# Nanobody substitutions against an Lrp/AsnC family regulator

The target was an Lrp/AsnC family transcriptional regulator from the DPANN group of archaea, and the sequence used may represent just one domain of the protein.

Target sequence: MVKAYVLIKVDGVDINKVANNINALEEVENLHQIYGGFDLIAIIKTKNIIKLKEDVIEKITKIKGVSETSCMIVADED

The site lay mainly on the target's β-strands, together with a short loop and a helical residue. The binder was a nanobody (VHH) of 121 residues.

Starting nanobody: QVQLVESGGGSVQAGGSLRLSCAASGVTDRIKFMGWFRQAPGKQREFVAAILVEGGITYYADSVKGRFTITRDNAKNTMYLQMDSLKPEDTAVYYCNALVTDDDDKLYLYWGQGTQVTVSS

This is the structural model for those sequences.
């Protein structure tokens, strides 16, 4: 299992709409509005790094209004 | 409120070393983890390393694994990044951050202002 914190910057779209689209992804365990350069942080658990990078992150970056993502991979077995 | 101050950046030749420091102050008892990110011109901010406050477990991006070491002094709430075997592609502004939980379980991400690292070939 891989745990990641994904920082998401929102531009040009209502942040609530972006948050709803991100929350619709089953791999997203939690989503929070944050302060400090980025607008949202998603807590994501996936089977492996490939699923994270090639599926989940790709889906997030394609959501209208997502202008930047930055992924912090935290290996989580617990 | 948490404030983060980076230091230790500078210029170095390829193969050299630098040590970055990140001092945290303010309400620091709810920090979950601290980390380093970097941003080169024209690129998105990328993860470098992180350390969990509880347990001291560390994580590294593949590009720096084996060359960089993150440590934390719990008593001083100061995180360090020892950067060895530096390469020109490590050139970037390095930012420290801290993920903090408030009393309502809301998450706040605090960033430092960044410190420039320049590695010459």

Residues were numbered sequentially along each chain, not by an antibody numbering scheme. All structures and changes in binding were computed, and none was checked by measurement. A script chose the substitutions, and each mutant was built on and compared with the current lead, the best design up to that point. The first lead was the starting nanobody, which had no reliably modelled position on the target.

## 1. L107G + L109I

The CDR3 substitutions L107G + L109I were predicted to weaken binding. Glycine removed the side chain at 107 and made the backbone more flexible, while isoleucine moved the branch at 109 closer to the backbone. Neither the mutant nor the starting nanobody docked convincingly, so no particular contact could account for the loss. The mutant was set aside.

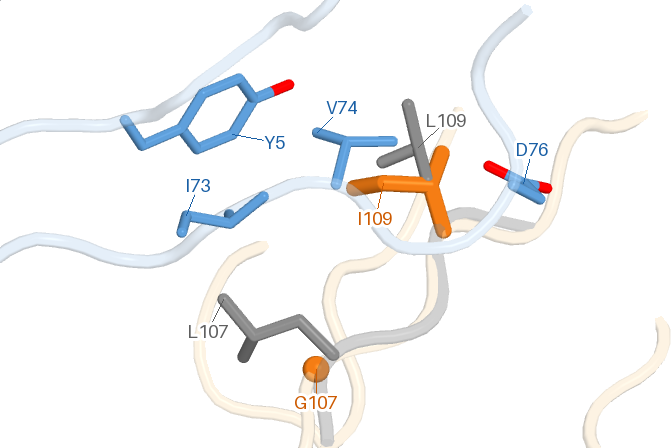
L107G + L109I near target Y5, I73, V74 and D76, with the old binder laid onto the new pose, old side chains in gray, new ones in orange and target residues in blue. In every panel, a dashed line is a polar contact in that particular model; the description keeps to bonds found in a majority of the models.

## 2. L107R + Y108P

With L107R + Y108P, predicted binding was reduced. The pair put a positive charge and a rigid proline side by side in CDR3. Proline lacks a backbone NH and may have restricted the loop's shape, but the placement on the target was too uncertain to test that idea. The starting nanobody stayed the current lead.

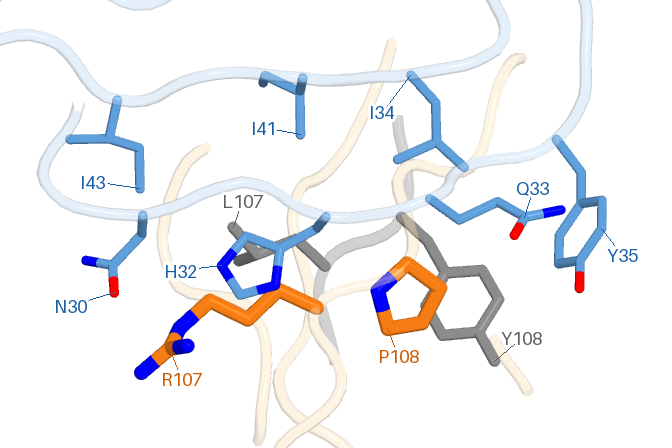
L107R + Y108P with target H32, Q33, I34 and Y35.

## 3. L99H + L107I

L99H + L107I reduced predicted binding. One CDR3 leucine became a polar ring and another became its β-branched isomer. No dependable binding mode emerged to show which change mattered, and neither was kept.

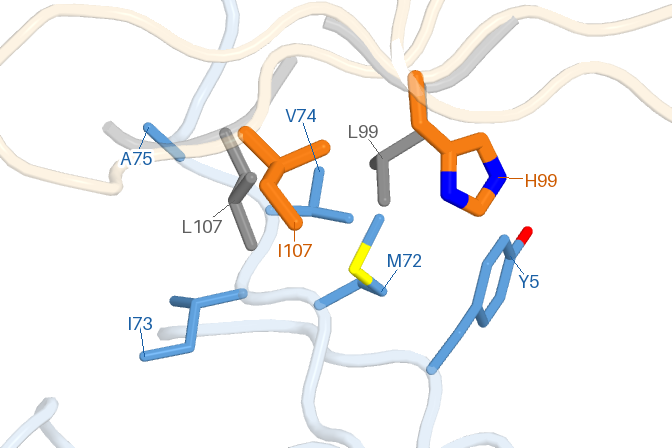
L99H + L107I near target Y5, M72, I73 and V74, with the old binder laid onto the new pose.

## 4. F33W + D105S

Predicted binding was essentially unchanged by F33W + D105S. Tryptophan enlarged an aromatic side chain in CDR1, and serine removed a charge from the run of aspartates in CDR3. The orientation on the target remained unresolved, so this said little about what either position preferred. The current lead was retained.

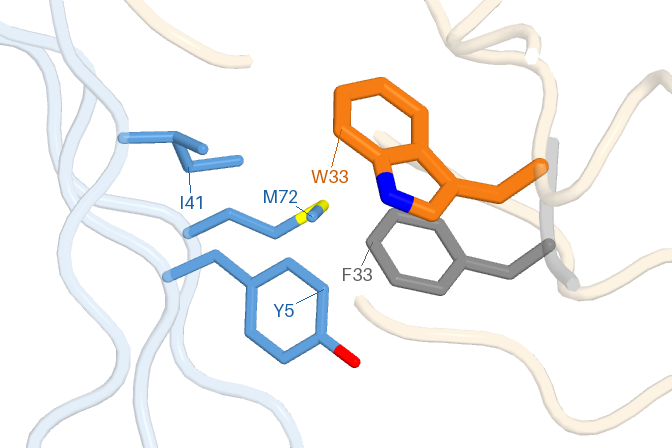
F33W with target Y5, I41 and M72.

## 5. F33Y + L109I

F33Y + L109I was predicted to weaken binding. Both substitutions were conservative, adding a hydroxyl to the CDR1 ring and reshaping a CDR3 side chain. L109I had also been part of mutant 1, but it was never tested alone and could not be singled out. The mutant lacked a trustworthy interface and was dropped.

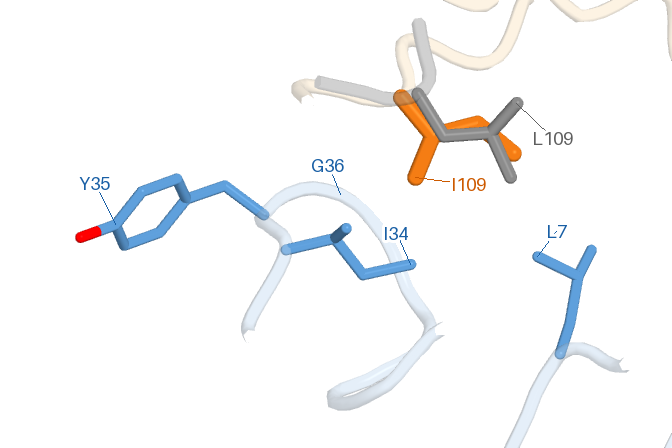
L109I with target L7, I34, Y35 and G36.

## 6. F33M + L107D

For F33M + L107D, predicted binding was reduced. A flexible side chain replaced the CDR1 ring, and the already acidic CDR3 gained another negative charge. Aspartate is costly to bury without a polar partner, although the uncertain model could not establish whether that happened here. The lead did not change.

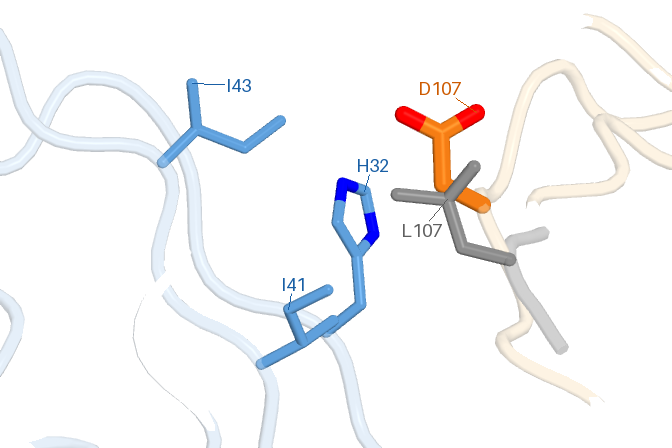
L107D with target H32, I41 and I43.

## 7. F33W + L109V

Combining F33W + L109V reduced predicted binding. F33W had made little difference alongside D105S, which hinted that shortening the CDR3 side chain at 109 was unfavorable. That inference was weak, because the accompanying substitutions differed and neither mutant was placed with confidence. This pair was also discarded.

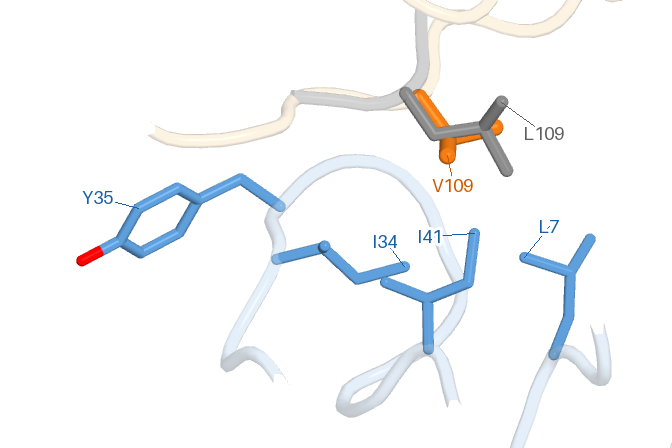
L109V with target L7, I34, Y35 and I41.

## 8. F33V + L109K

F33V + L109K was predicted to weaken binding. Valine shrank the hydrophobic side chain in CDR1, and lysine brought a positive charge to CDR3. Either could have cost nonpolar packing, but there were no reliable contacts to compare. The starting sequence remained in the lead.

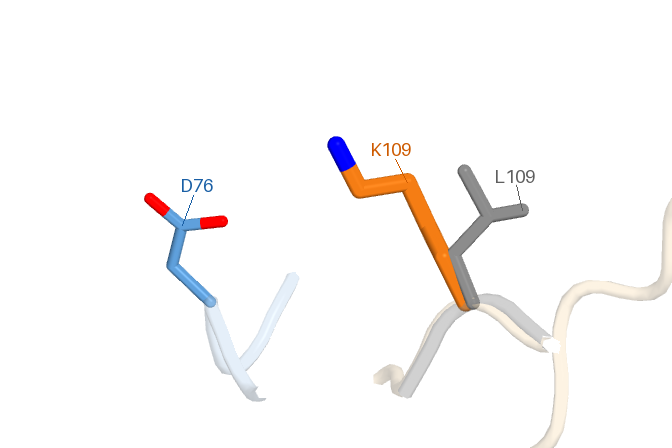
L109K near target D76, with the old binder laid onto the new pose.

## 9. F33T + L99Q

Predicted binding was reduced with F33T + L99Q. Hydrophobic residues in CDR1 and CDR3 both became polar. With docking still ambiguous, an effect on the interface could not be told from an effect on the nanobody's own loops. Neither substitution was carried forward.

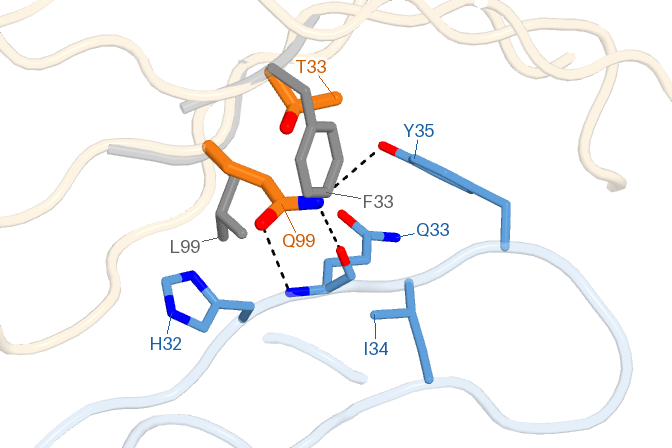
F33T + L99Q near target H32, Q33, I34 and Y35, with the old binder laid onto the new pose.

## 10. L99P + L107G

The pair L99P + L107G reduced predicted binding. It constrained the backbone near the beginning of CDR3 and loosened it further along, at the expense of both leucine side chains. The model again offered no credible contacts to explain the result, and the starting nanobody was kept.

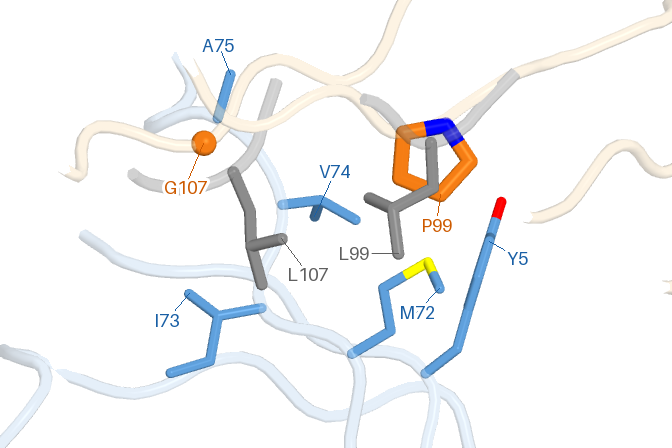
L99P + L107G near target Y5, M72, I73 and V74, with the old binder laid onto the new pose.

## 11. A50V + L109M

A50V + L109M improved predicted binding. Unlike its parent, this mutant settled into a defined position on the target. Binder M109 in CDR3 packed against target L7 and I34, while binder V50 in CDR2 only grazed target I73 and V74.

Methionine is nonpolar, unbranched and flexible, so it may have fitted between these aliphatic side chains better than leucine, isoleucine, valine or charged lysine could. Valine also added bulk at 50, however, and the contributions were not separated. Both substitutions passed into the new current lead.

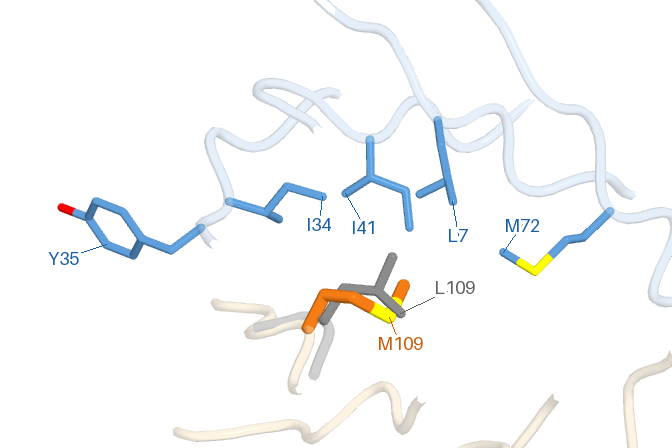
L109M with target L7, I34, Y35, I41 and M72.

## 12. L52F

L52F left predicted binding about the same. In CDR2, binder L52 had made only marginal contact with target V74, and the larger phenylalanine packed against it. This closer contact with a small hydrophobic residue apparently added too little to matter, and the current lead kept L52.

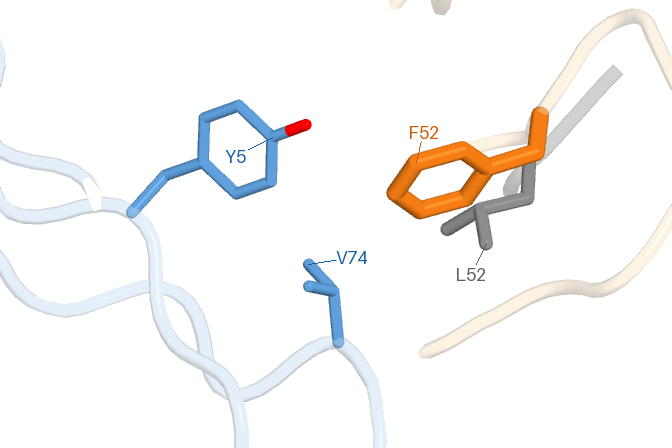
L52F with target Y5 and V74.

## 13. Y59S + L107Y

Y59S + L107Y was predicted to strengthen binding. In CDR2, binder Y59 had rested on target I73, whereas the much smaller serine hydrogen-bonded to that residue's backbone. In CDR3, binder L107 had packed against target H32. Tyrosine kept this contact, extended onto target I34 and formed a backbone-to-backbone hydrogen bond with target Y35.

The framework joined in as well: binder F37 now packed against target S70, and binder R45 formed a salt bridge with target E68. These distant gains suggested that the whole nanobody had seated more closely, perhaps through less bulk at 59, a broader ring at 107, or both. The double mutant became the current lead.

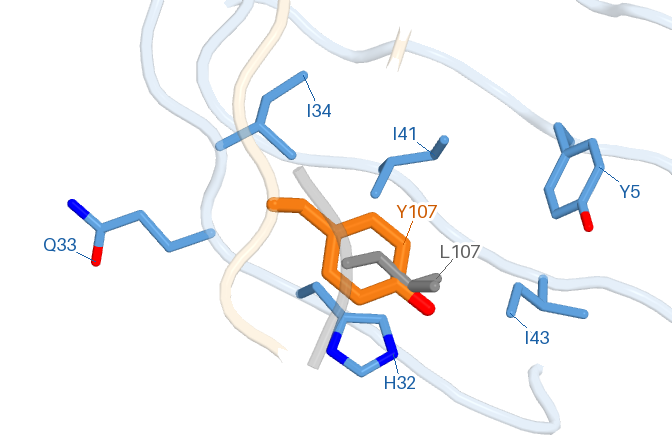
L107Y with target Y5, H32, Q33, I34, I41 and I43.

## 14. Y108N

With Y108N alone, predicted binding was reduced. Binder Y108 in CDR3 had packed against target Y35, and the shorter, polar asparagine made no persistent contact with the target. Losing the packing between the rings was the likely cost in this setting, where the neighboring binder residue 106 was lysine. Y108 stayed in the current lead.

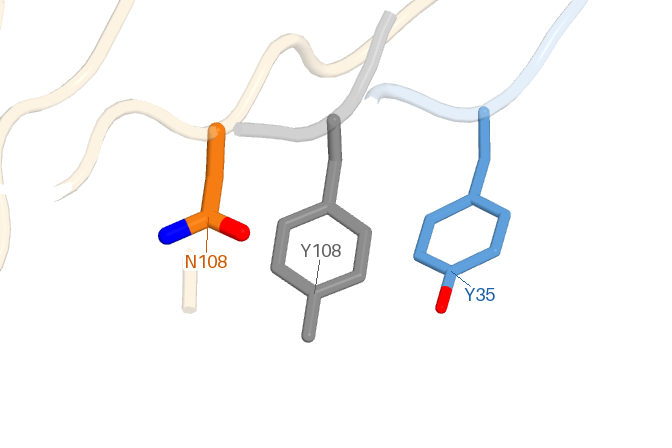
Y108N with target Y35.

## 15. S59T + Y107F

S59T + Y107F was predicted to weaken binding. Binder T59 preserved the hydrogen bond to the backbone of target I73. Binder F107 still packed against target H32 and I34, kept its backbone bond to target Y35, and also reached target I41.

The contacts therefore did not explain the loss. Threonine's extra methyl may have crowded a tight spot, or the missing tyrosine hydroxyl may have mattered beside the polar target histidine. The current lead retained S59 and Y107.

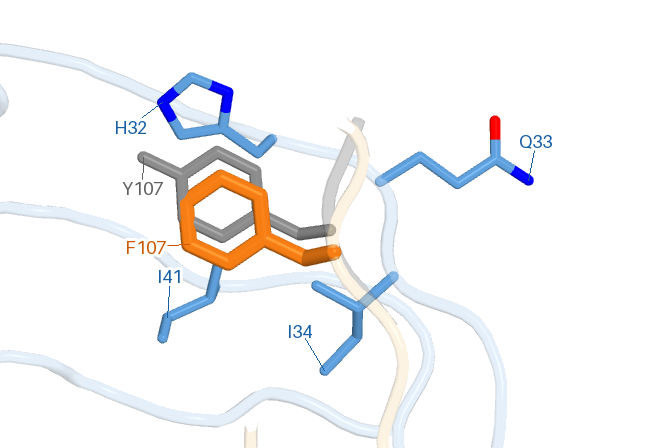
Y107F with target H32, Q33, I34 and I41.

## 16. L52F

L52F, now made on the lead carrying S59 and Y107, improved predicted binding. Binder L52 already packed against target V74, and phenylalanine covered both that residue and target Y5. Binder S59 also gained packing against target M72.

The same substitution had been neutral in mutant 12, where the ring contacted target V74 without engaging target Y5. The intervening Y59S + L107Y had plausibly repositioned CDR2 enough to bring the aromatic target residue within reach. F52 was adopted into the current lead.

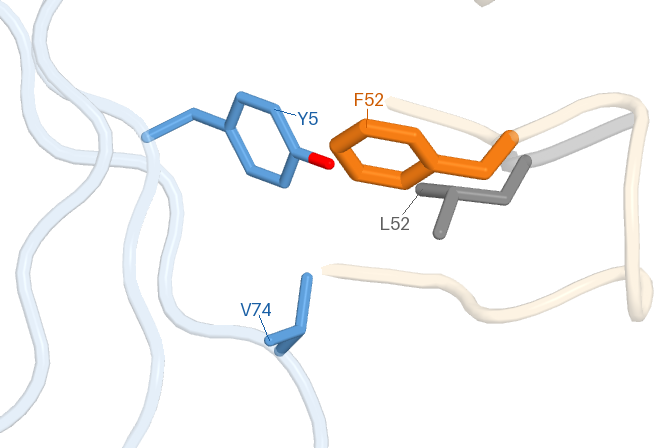
L52F with target Y5 and V74.

## 17. K106V + Y108N

Predicted binding was improved by K106V + Y108N in CDR3. Binder V106 packed against target Y35, as the lysine had, while position 108 went from packing on that ring to only brushing it. Between them, binder Y107 gained a backbone-to-backbone hydrogen bond with target Q33.

Valine favors an extended backbone and may have helped CDR3 align with the target strand, offsetting the lost ring contact. Y108N had been unfavorable by itself, but K106V was never tested alone and F52 had since been added, so the gain could be credited only to the pair. This mutant became the current lead.

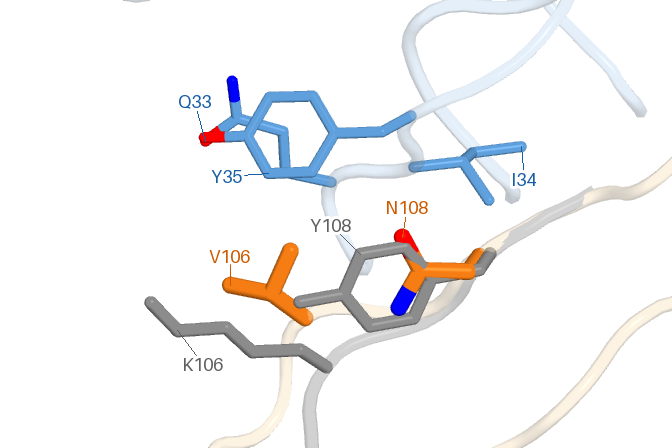
K106V + Y108N with target Q33, I34 and Y35.

## The best design

Mutant 17 was the best overall, carrying A50V + L52F + Y59S + K106V + L107Y + Y108N + L109M. Its predicted binding was greatly improved over the start, and its interface was modelled with confidence.

Final nanobody: QVQLVESGGGSVQAGGSLRLSCAASGVTDRIKFMGWFRQAPGKQREFVAVIFVEGGITSYADSVKGRFTITRDNAKNTMYLQMDSLKPEDTAVYYCNALVTDDDDVYNMYWGQGTQVTVSS

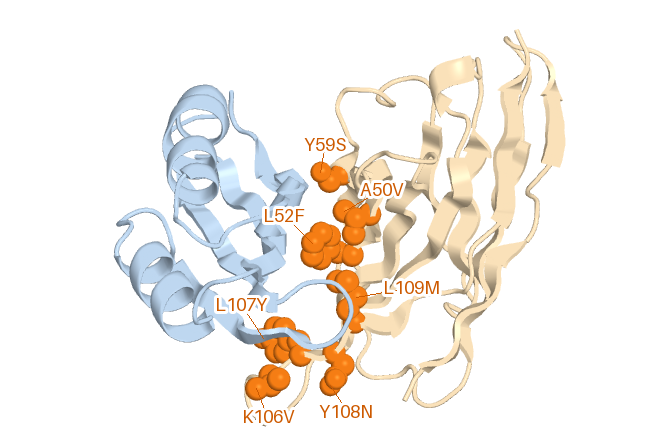
The whole final complex, with the target in pale blue, the binder in pale orange and side chains that differ from the start as orange spheres.

## What this target wants from a binder

The predictions favored a CDR3 that paired its backbone with the target strand from Q33 to Y35, through binder residues 107 and 109. Tyrosine suited 107, where it packed against target H32 and I34 and also hydrogen-bonded to H32. A flexible, nonpolar methionine at 109 lay against target L7 and G36, and valine at 106 covered target Y35.

In CDR2, the models favored hydrophobic cover for target Y5, M72 and V74, supplied by binder V50, I57 and the aromatic F52. A small hydroxyl side chain, serine, suited binder position 59 beside the backbone of target I73. From CDR1, binder K32 packed against target Y5, and binder F33 against target I41 and M72.

The unmodified framework carried much of the remaining predicted interface. Binder F37, F47 and W111 provided aromatic packing across target L7, F38, S70 and M72. Binder R45 and W111 hydrogen-bonded to the backbone of the target's G36–G37 loop, and salt bridges joined binder R45 to target E68 and binder D62 to target K53.

The predictions argued against removing the binder's ring at 108 on its own, and against S59T + Y107F despite its conservative chemistry. More tentatively, they disfavored glycine or charge at 107, β-branching or charge at 109, proline in CDR3 and smaller residues at 33, all tested only in pairs and without a reliable interface. They also favored retesting a substitution once the interface had shifted, since both L52F and Y108N fared differently in new company.